# Shaping a minibinder against ribosomal protein bL9

A tyrosine projected from a helix of the target, with another tyrosine about a turn away on either side. This row of rings marked the binding site on large ribosomal subunit protein bL9 from Halorhodospira halophila.

Target sequence: MELILLEKVSNLGNLGDRVRVRPGYGRNYLLPYGKAKMATEENIRYFEERRAELEKAAREAEQAAQARLEQLQELTLTIKAKVGEQGKLFGSVGPADIAEAAEQAGVELARREVRMPEGPIRVAGEYDVQVSLYTDVEGTVKVVVEGDAS

Starting minibinder, 94 residues: SIKKDIKSLKRLLELAKENKELDDELKFYIEELPEIIHAHPDIDEEDADIAYGILKDLFEKGKLTEEIRKKIIKVVKNIIKELKKELEEEEANQ

Computed backbone of the complex, before any changes:
């Protein structure tokens, strides 16, 4: 199945690339989710008429995401939480809490952009938390969870 | 990397086993699944097709049904096993 990409797709290609993929990948994911179109003459022509607009939007979004990542990497987000024995939190610190801490520090961060594959933080300490702001714009932000039961 | 992708799949498996509705975190890991499969061409074609079908079913239904949840759990377990085998083979060839 041959497609033309409408956005950058990790490990596949960039906006405007013509790619050949397994039919299931194209039919069940790339096409319905709007990430690509069939590489027909009509669709290629339609895309070429819009290429400059799409490329500009993608470039601006990527540059904005990179600038946000650089701001986040200069921050240390401090979150105070109640702790019990051995620094164990009574609750947890999840993506929403980290996003809120970033907003309070002046950098926009959405909950969906925070990645915690090992689950929420349950112990006071220092952490490097993963963020993904745009396709292939990823990094970490420093988070310090401090005990508040002094 | 194979280790990073296994870690992401283990999180997806954990979230899918929880009795909860589709939220942003679960949706993210489900949508990462086809990208992981594409990055590892040696994944069994039947498992890849099932996983792609899950994405299509979610798109069409707009919600996480129990049937879709069971498919996720089964296919993700298989893919984790396949990636672990690939990792072992890669390390053995060093």
């Amino acid at each position: 199945m041959e497609l033309i990409l409408l956005e950058k797709v990790s490990n596949l290609g960039n906006l405007g690339d013509r790619v050949r993929v397994r039919p299931g990948y194209g039919r069940n994911y790339l096409l319905p989710y709007g990430k690509a179109k069939m590489a027909t003459e009509e669709n290629i022509r339609y895309f070429e008429e819009r290429r400059a607009e799409l490329e500009k939007a993608a470039r601006e979004a990527e540059q904005a995401a990179q600038a946000r990542l650089e701001q986040l990497q200069e921050l240390t987000l401090t979150i105070k939480a109640k702790v019990g024995e051995q620094g164990k939190l009574f609750g947890s610190v999840g993506p929403a809490d980290i996003a809120e801490a970033a907003e309070q520090a002046g950098v926009e961060l959405a909950r969906r952009e925070v990645r915690m594959p090992e689950g929420p933080i349950r112990v006071a300490g220092e952490y490097d938390v993963q963020v993904s702001l745009y396709t292939d714009v990823e990094g970490t932000v420093k988070v310090v969870v401090e005990g508040d039961a002094s | 990397s194979i280790k990073k992708d296994i870690k992401s799949l283990k999180r997806l498996l954990e979230l899918a086993k929880e009795n909860k509705e589709l939220d942003d975190e679960l949706k993210f890991y489900i949508e990462e699944l086809p990208e992981i499969i594409h990055a590892h061409p040696d994944i069994d074609e039947e498992d890849a097709d099932i996983a792609y079908g899950i994405l299509k079913d979610l798109f069409e239904k707009g919600k996480l049904t129990e049937e879709i949840r069971k498919k996720i759990i089964k296919v993700v377990k298989n893919i984790i096993k396949e990636l672990k085998k690939e990792l072992e083979e890669e390390e053995a060839n060093q």

All structures and changes in binding described here were predicted by computation, and none was measured.

The central tyrosine was target Tyr29, flanked by Tyr25 and Tyr33. The binder's second and third helices lay against these rings, while its first helix reached target Pro117, Glu118 and Glu138. Each round applied substitutions to the best design so far, called the reference.

## Round 1: Y29R/P34I/P41Q

If given Y29R/P34I/P41Q, the binder was predicted to bind far less strongly. Binder Pro34, in helix 2, had rested against target Tyr25 and Tyr29. The binder's own Tyr29 had grazed target Met116 and Pro117, and its Pro41 backbone had hydrogen-bonded to target Arg22. The variant could not be placed reliably and was discarded. Branched isoleucine may have crowded the rings, although no substitution could be blamed individually.

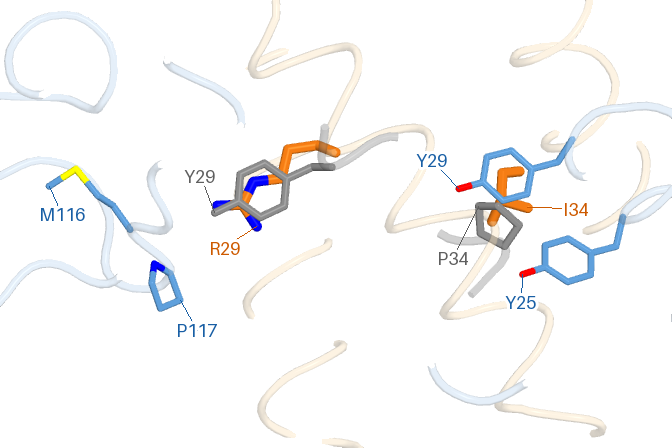
Binder P34I and Y29R, with old side chains in gray, new ones in orange, and target Tyr25, Tyr29, Met116 and Pro117 in blue. Only one of the repeated predictions is pictured each time, with dashes for its possible hydrogen bonds; the description keeps to bonds found in a majority of the models.

## Round 2: F28W

F28W was computed to be a probably neutral change. Tryptophan in helix 2 lay against target Arg115 as phenylalanine had, suggesting that either ring suited the arginine. Binder Glu45 gained a salt bridge to target Arg22, while binder Lys56 lost its backbone hydrogen bond to target Asn28. The reference stood.

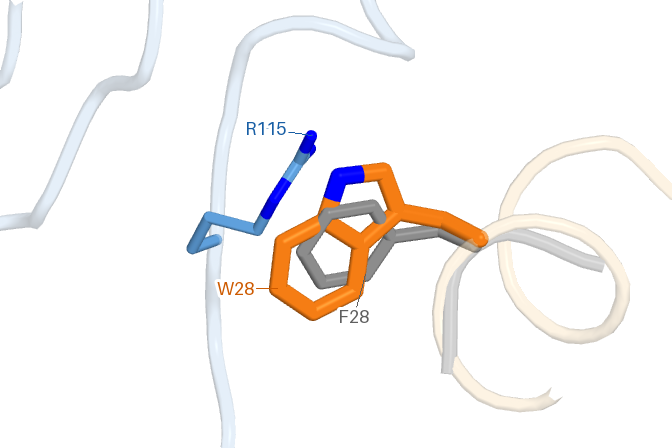
Binder F28W beside target Arg115.

## Round 3: R11H/H38M/E45Y

According to the prediction, R11H/H38M/E45Y made the binder worse at holding the target. Binder His38, in helix 2, had nestled among target Asn11, Leu12 and Tyr25, hydrogen-bonding to the Asn11 backbone. Binder Arg11 had met target Pro117, whereas binder Glu45 lacked a steady partner. Losing polarity at position 38 may have mattered, but no dependable pose emerged to show it, and the set was dropped.

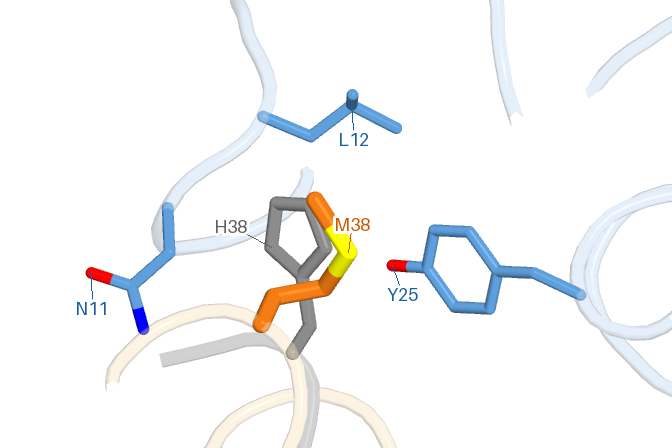
Binder H38M with target Asn11, Leu12 and Tyr25.

## Round 4: Y52M

Following Y52M, the target was expected to be bound far more weakly than by the reference. Binder Tyr52, in helix 3, had covered target Gly24, Tyr25 and Asn28. Glycine leaves a shallow patch on a helix, which a flat ring probably covered better than flexible methionine could. The variant had no trustworthy placement and was set aside.

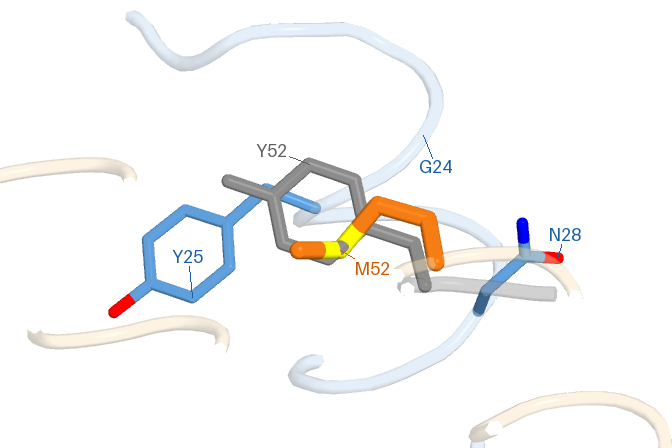
Binder Y52M with target Gly24, Tyr25 and Asn28.

## Round 5: E31F/P34E/G53H

With E31F/P34E/G53H, the binder was predicted to bind about as strongly, though in a different pose. Binder Glu31 had touched target Tyr33, and binder Pro34 the other tyrosines. Their replacements both turned to target Arg112, phenylalanine lying against it and glutamate forming a salt bridge. Binder position 53 lost its faint contact with target Asn28. New partners apparently offset lost ones, and the reference remained.

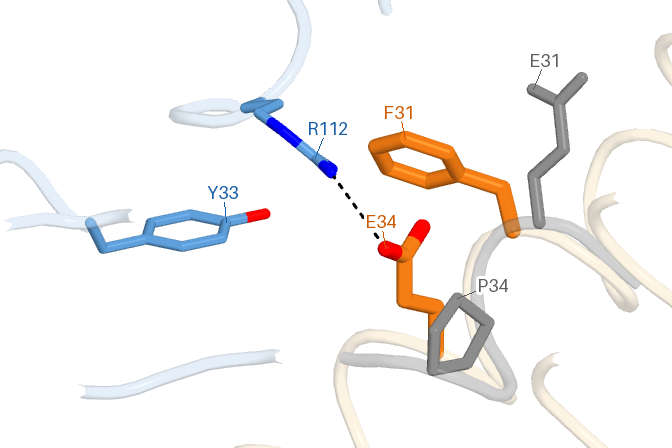
Binder P34E and E31F with target Tyr33 and Arg112, the old binder overlaid on the new pose.

## Round 6: P34M/I43Y/F59W

P34M/I43Y/F59W was modelled as probably a much worse binder and was not kept. Binder Pro34 had adjoined target Tyr25 and Tyr29, binder loop residue Ile43 had brushed target Arg22, and binder Phe59 had leaned on target Pro32 and Tyr33. Every replacement was larger, so crowding was plausible, but without a reliable pose it could not be located.

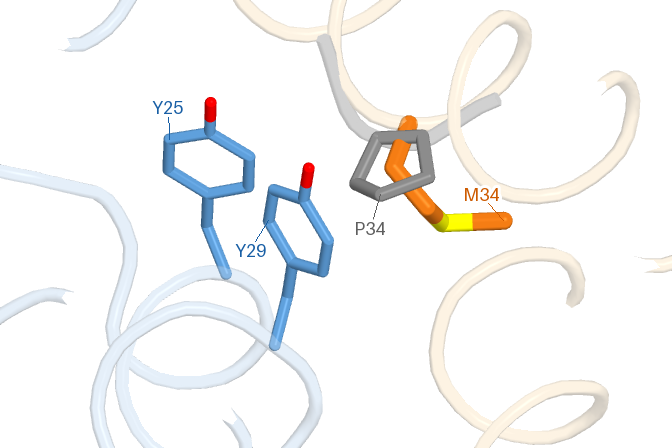
Binder P34M with target Tyr25 and Tyr29.

## Round 7: Y29L

By the prediction, Y29L left the binder far worse at holding the target, with no dependable pose. Binder Tyr29, in helix 2, had only skimmed target Met116 and Pro117, so its contacts did not explain the loss. The ring may have supported the binder's own fold, and it was retained.

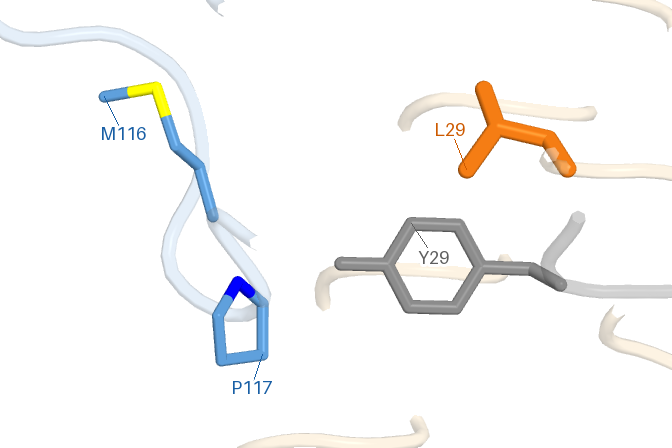
Binder Y29L near target Met116 and Pro117.

## Round 8: K7R/P34A/Y52F

After K7R/P34A/Y52F, the target was predicted to be bound better, and this design became the reference. Binder Phe52 still covered target Gly24, Tyr25 and Asn28, adding a backbone hydrogen bond to Asn28 as binder Lys56 lost its own. Binder Arg7 stayed against target Pro117 but here lacked lysine's salt bridge to target Glu118.

Binder Ala34 kept contact with target Tyr29 but not Tyr25, while binder Glu31 and Glu35 gained hydrogen bonds to target Tyr29 and Tyr25, respectively. Small, helix-favoring alanine may have let helix 2 settle against the rings, but the gain belonged to the whole set.

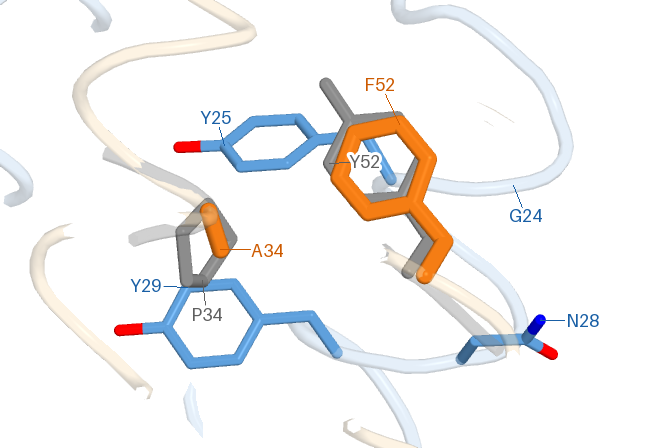
Binder Y52F and P34A with target Gly24, Tyr25, Asn28 and Tyr29.

## Round 9: A34L

If given A34L, the binder was expected to bind far less strongly. The methyl group of binder Ala34 had sat against target Tyr29, and with leucine no convincing pose was found. This lone substitution suggested that there was little spare room beside the ring in this arrangement. Alanine stayed.

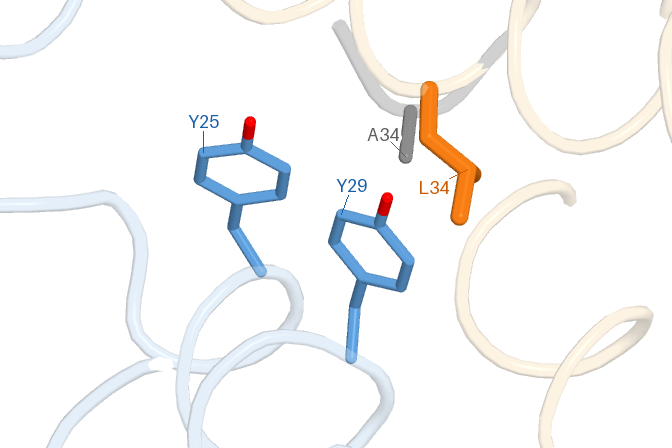
Binder A34L with target Tyr25 and Tyr29.

## Round 10: F59H

F59H was computed to give what was probably a slightly better binder, and was carried forward. Histidine in helix 3 preserved the contacts with target Pro32 and Tyr33 and added a hydrogen bond to the Pro32 backbone. A ring bearing a hydrogen-bond donor seemed to suit this spot, although binder Phe52 no longer rested on target Asn28.

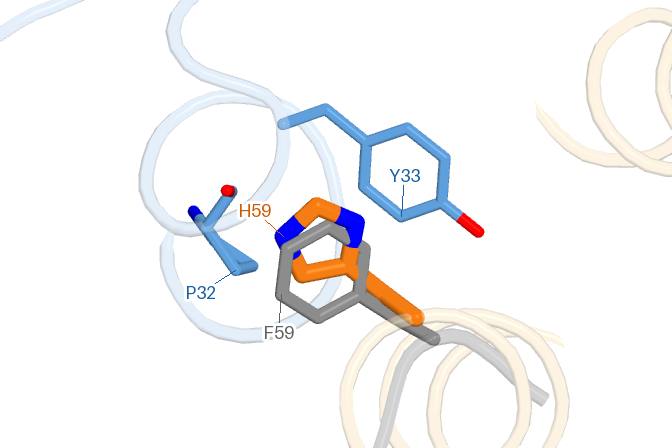
Binder F59H with target Pro32 and Tyr33.

## Round 11: A34P/H38M/H59L

According to the prediction, A34P/H38M/H59L made the binder far worse at holding the target. Binder Pro34 regained target Tyr25, but nonpolar binder Met38 and Leu59 lost the histidines' hydrogen bonds to the backbones of target Asn11 and Pro32. Binder Arg7 also let go of target Pro117 and of Glu118, its salt-bridge partner in the current reference. Gains elsewhere, including a salt bridge from binder Asp24 to target Arg111, apparently fell short, and the set was rejected.

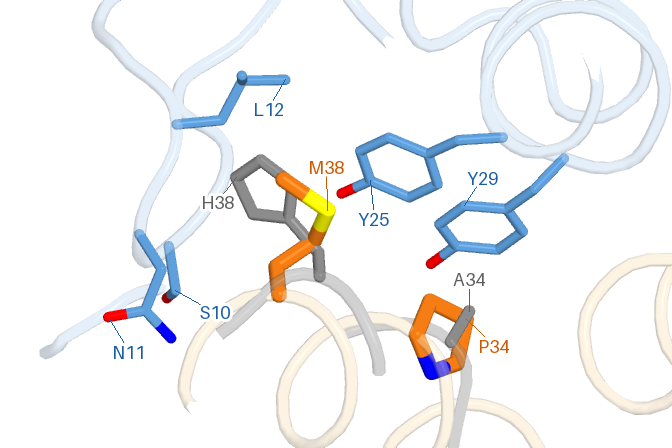
Binder H38M and A34P with target Ser10, Asn11, Leu12, Tyr25 and Tyr29.

## Round 12: H38N/H40Y/K56G

Following H38N/H40Y/K56G, the target was predicted to be held about as well as by the reference, which stayed. Binder Asn38 kept target Tyr25 but lost target Asn11, so that hydrogen bond appeared dispensable. Binder Tyr40, at a previously unengaged loop position, just reached target Arg22. Binder Gly56 gave up lysine's packing against target Asn28 but kept the backbone hydrogen bond, which had returned in the reference and required no side chain.

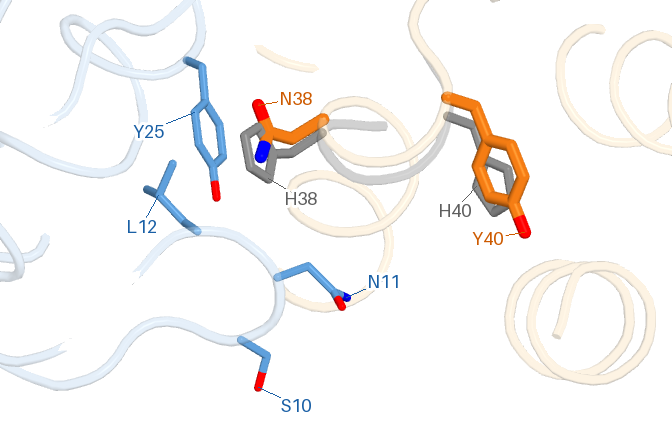
Binder H38N and H40Y with target Ser10, Asn11, Leu12 and Tyr25.

## Round 13: R7K/E31I/H38V

With R7K/E31I/H38V, the binder was expected to bind much less strongly. Binder Ile31 still touched target Tyr29 but could not reproduce glutamate's hydrogen bond to it or the salt bridge to target Lys35. Binder Val38 lost target Asn11, and binder Lys4 lost target Glu138, while binder Lys7 still paired with target Glu118. The missing polar links offered a possible explanation, and the set was dropped.

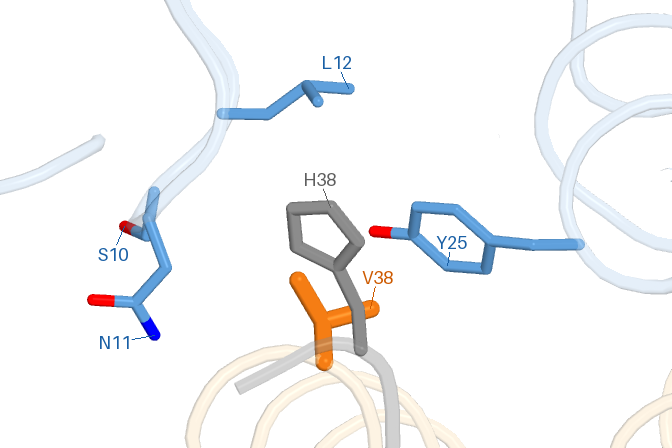
Binder H38V with target Ser10, Asn11, Leu12 and Tyr25.

## Round 14: R7Y/H38I/F52H

R7Y/H38I/F52H was modelled as probably a far worse binder, with an uncertain pose, and was discarded. Binder Tyr7 lacked the charge that had paired with target Glu118, and binder Ile38 lacked the polar ring that had reached target Asn11. Binder His52 put a smaller, polar ring where phenylalanine had covered target Gly24 and Tyr25. Any of these could have contributed.

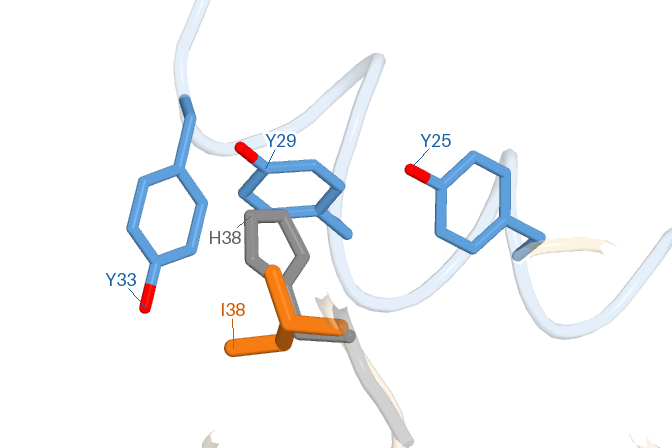
Binder H38I with target Tyr25, Tyr29 and Tyr33, the old binder overlaid on the new pose.

## Round 15: D24Y/E31Y/L55S

By the prediction, D24Y/E31Y/L55S greatly weakened the binder's hold, and the reference stood. Binder Leu55, in helix 3, had lain against target Tyr29 and Tyr33, to which serine would offer little nonpolar surface. Binder Glu31 had engaged those rings and target Lys35, while binder Asp24 had only brushed target Arg112. Lost packing and lost charge were both plausible causes, but the variant could not be positioned reliably.

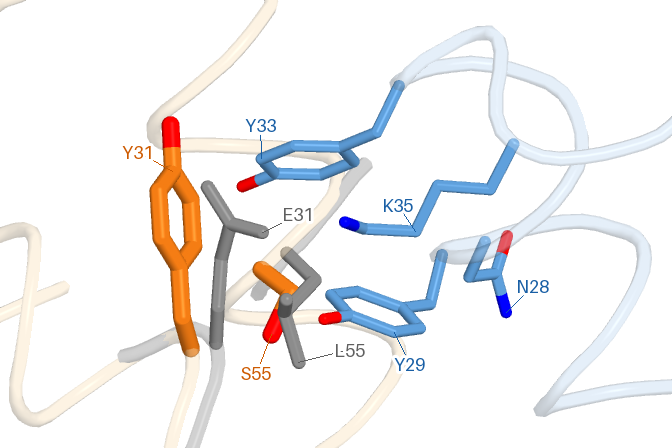
Binder E31Y and L55S with target Asn28, Tyr29, Tyr33 and Lys35.

## Round 16: H59R

After H59R, the target was predicted to be bound less well than by the reference. Arginine still touched target Pro32 but left target Tyr33, and its hydrogen bond went to the backbone of target Asn28 instead. Binder Glu31 lost its polar links to target Tyr29 and Lys35, and binder Leu55 its backbone hydrogen bond to target Tyr33. Compact histidine seemed a better fit than the long charged chain and was kept.

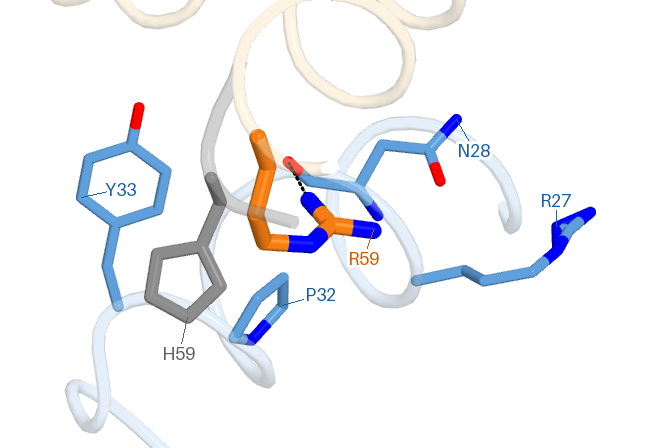
Binder H59R with target Arg27, Asn28, Pro32 and Tyr33.

## Round 17: K4R

If given K4R, the binder was expected to bind about as strongly. Lysine and arginine in helix 1 each formed a salt bridge with Glu138 on a target strand, suggesting that either positive side chain served. The reference was unchanged.

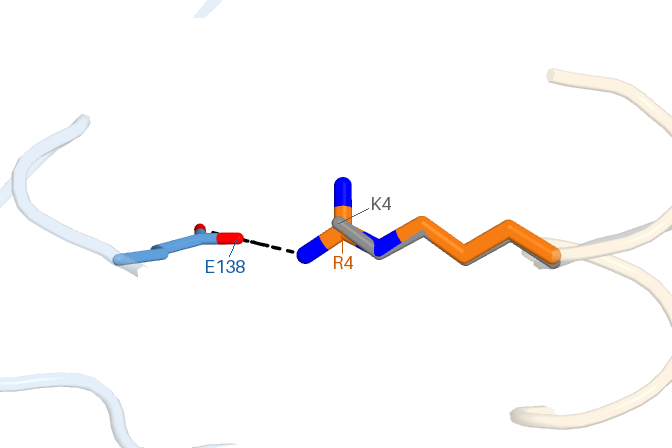
Binder K4R beside target Glu138.

## Round 18: H38N/L55V/K56G

H38N/L55V/K56G was modelled as probably a better binder and became the reference. Binder Val55 preserved leucine's contacts with target Tyr29 and Tyr33, including the backbone hydrogen bond to Tyr33. Binder Asn38 retained only target Tyr25. Binder Gly56 scarcely reached target Asn28, against which binder Phe52 now rested again.

Round 12 had shared H38N and K56G without a gain, hinting that smaller, still nonpolar valine helped helix 3 settle. That round had also included H40Y, however, so valine's effect was not isolated.

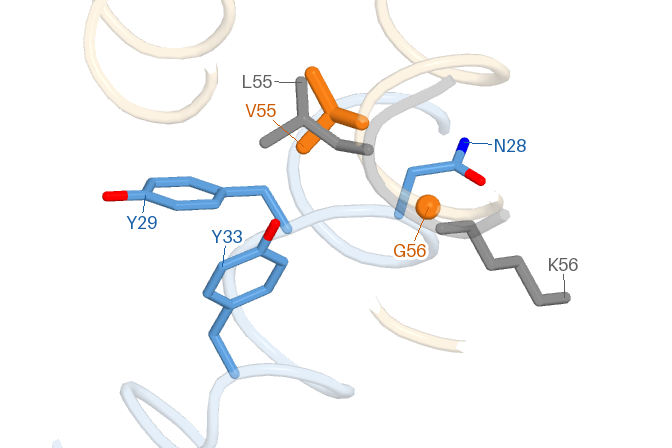
Binder L55V and K56G with target Asn28, Tyr29 and Tyr33.

## The resulting design: K7R/P34A/H38N/Y52F/L55V/K56G/F59H

The best design combined rounds 8, 10 and 18. It was predicted to bind far better than the start, with moderate confidence in the modelled interface.

Final sequence: SIKKDIRSLKRLLELAKENKELDDELKFYIEELAEIINAHPDIDEEDADIAFGIVGDLHEKGKLTEEIRKKIIKVVKNIIKELKKELEEEEANQ

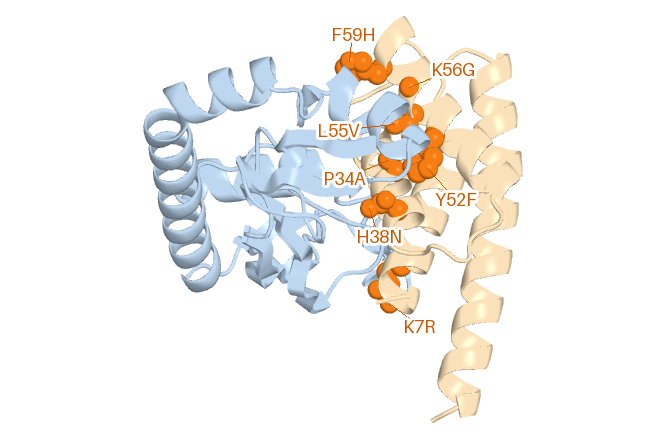
The final complex, with the target in pale blue, the binder in pale orange and side chains differing from the start as orange spheres.

## What this target wanted from a binder

The predictions favored a close fit along the target's tyrosine helix. That meant a flat, largely nonpolar ring at binder position 52 over target Gly24 and Tyr25, a small residue at binder 34, and a compact hydrophobic one at binder 55 against target Tyr29 and Tyr33.

Around this core, they favored binder Glu31 toward target Tyr29 and Lys35, binder His59 (slightly) toward the target Pro32 backbone, and polar asparagine or histidine at binder 38. Farther out, the best designs kept a ring at binder 28 beside target Arg115 and positive residues at binder 4 and 7, which could pair with target glutamates.

The clearest things to avoid, each predicted to weaken binding alone, were leucine at binder 29 or 34, methionine at 52 and arginine at 59. Nonpolar residues at binder 38 and serine at 55 also looked unfavorable, although they were tried only alongside other substitutions.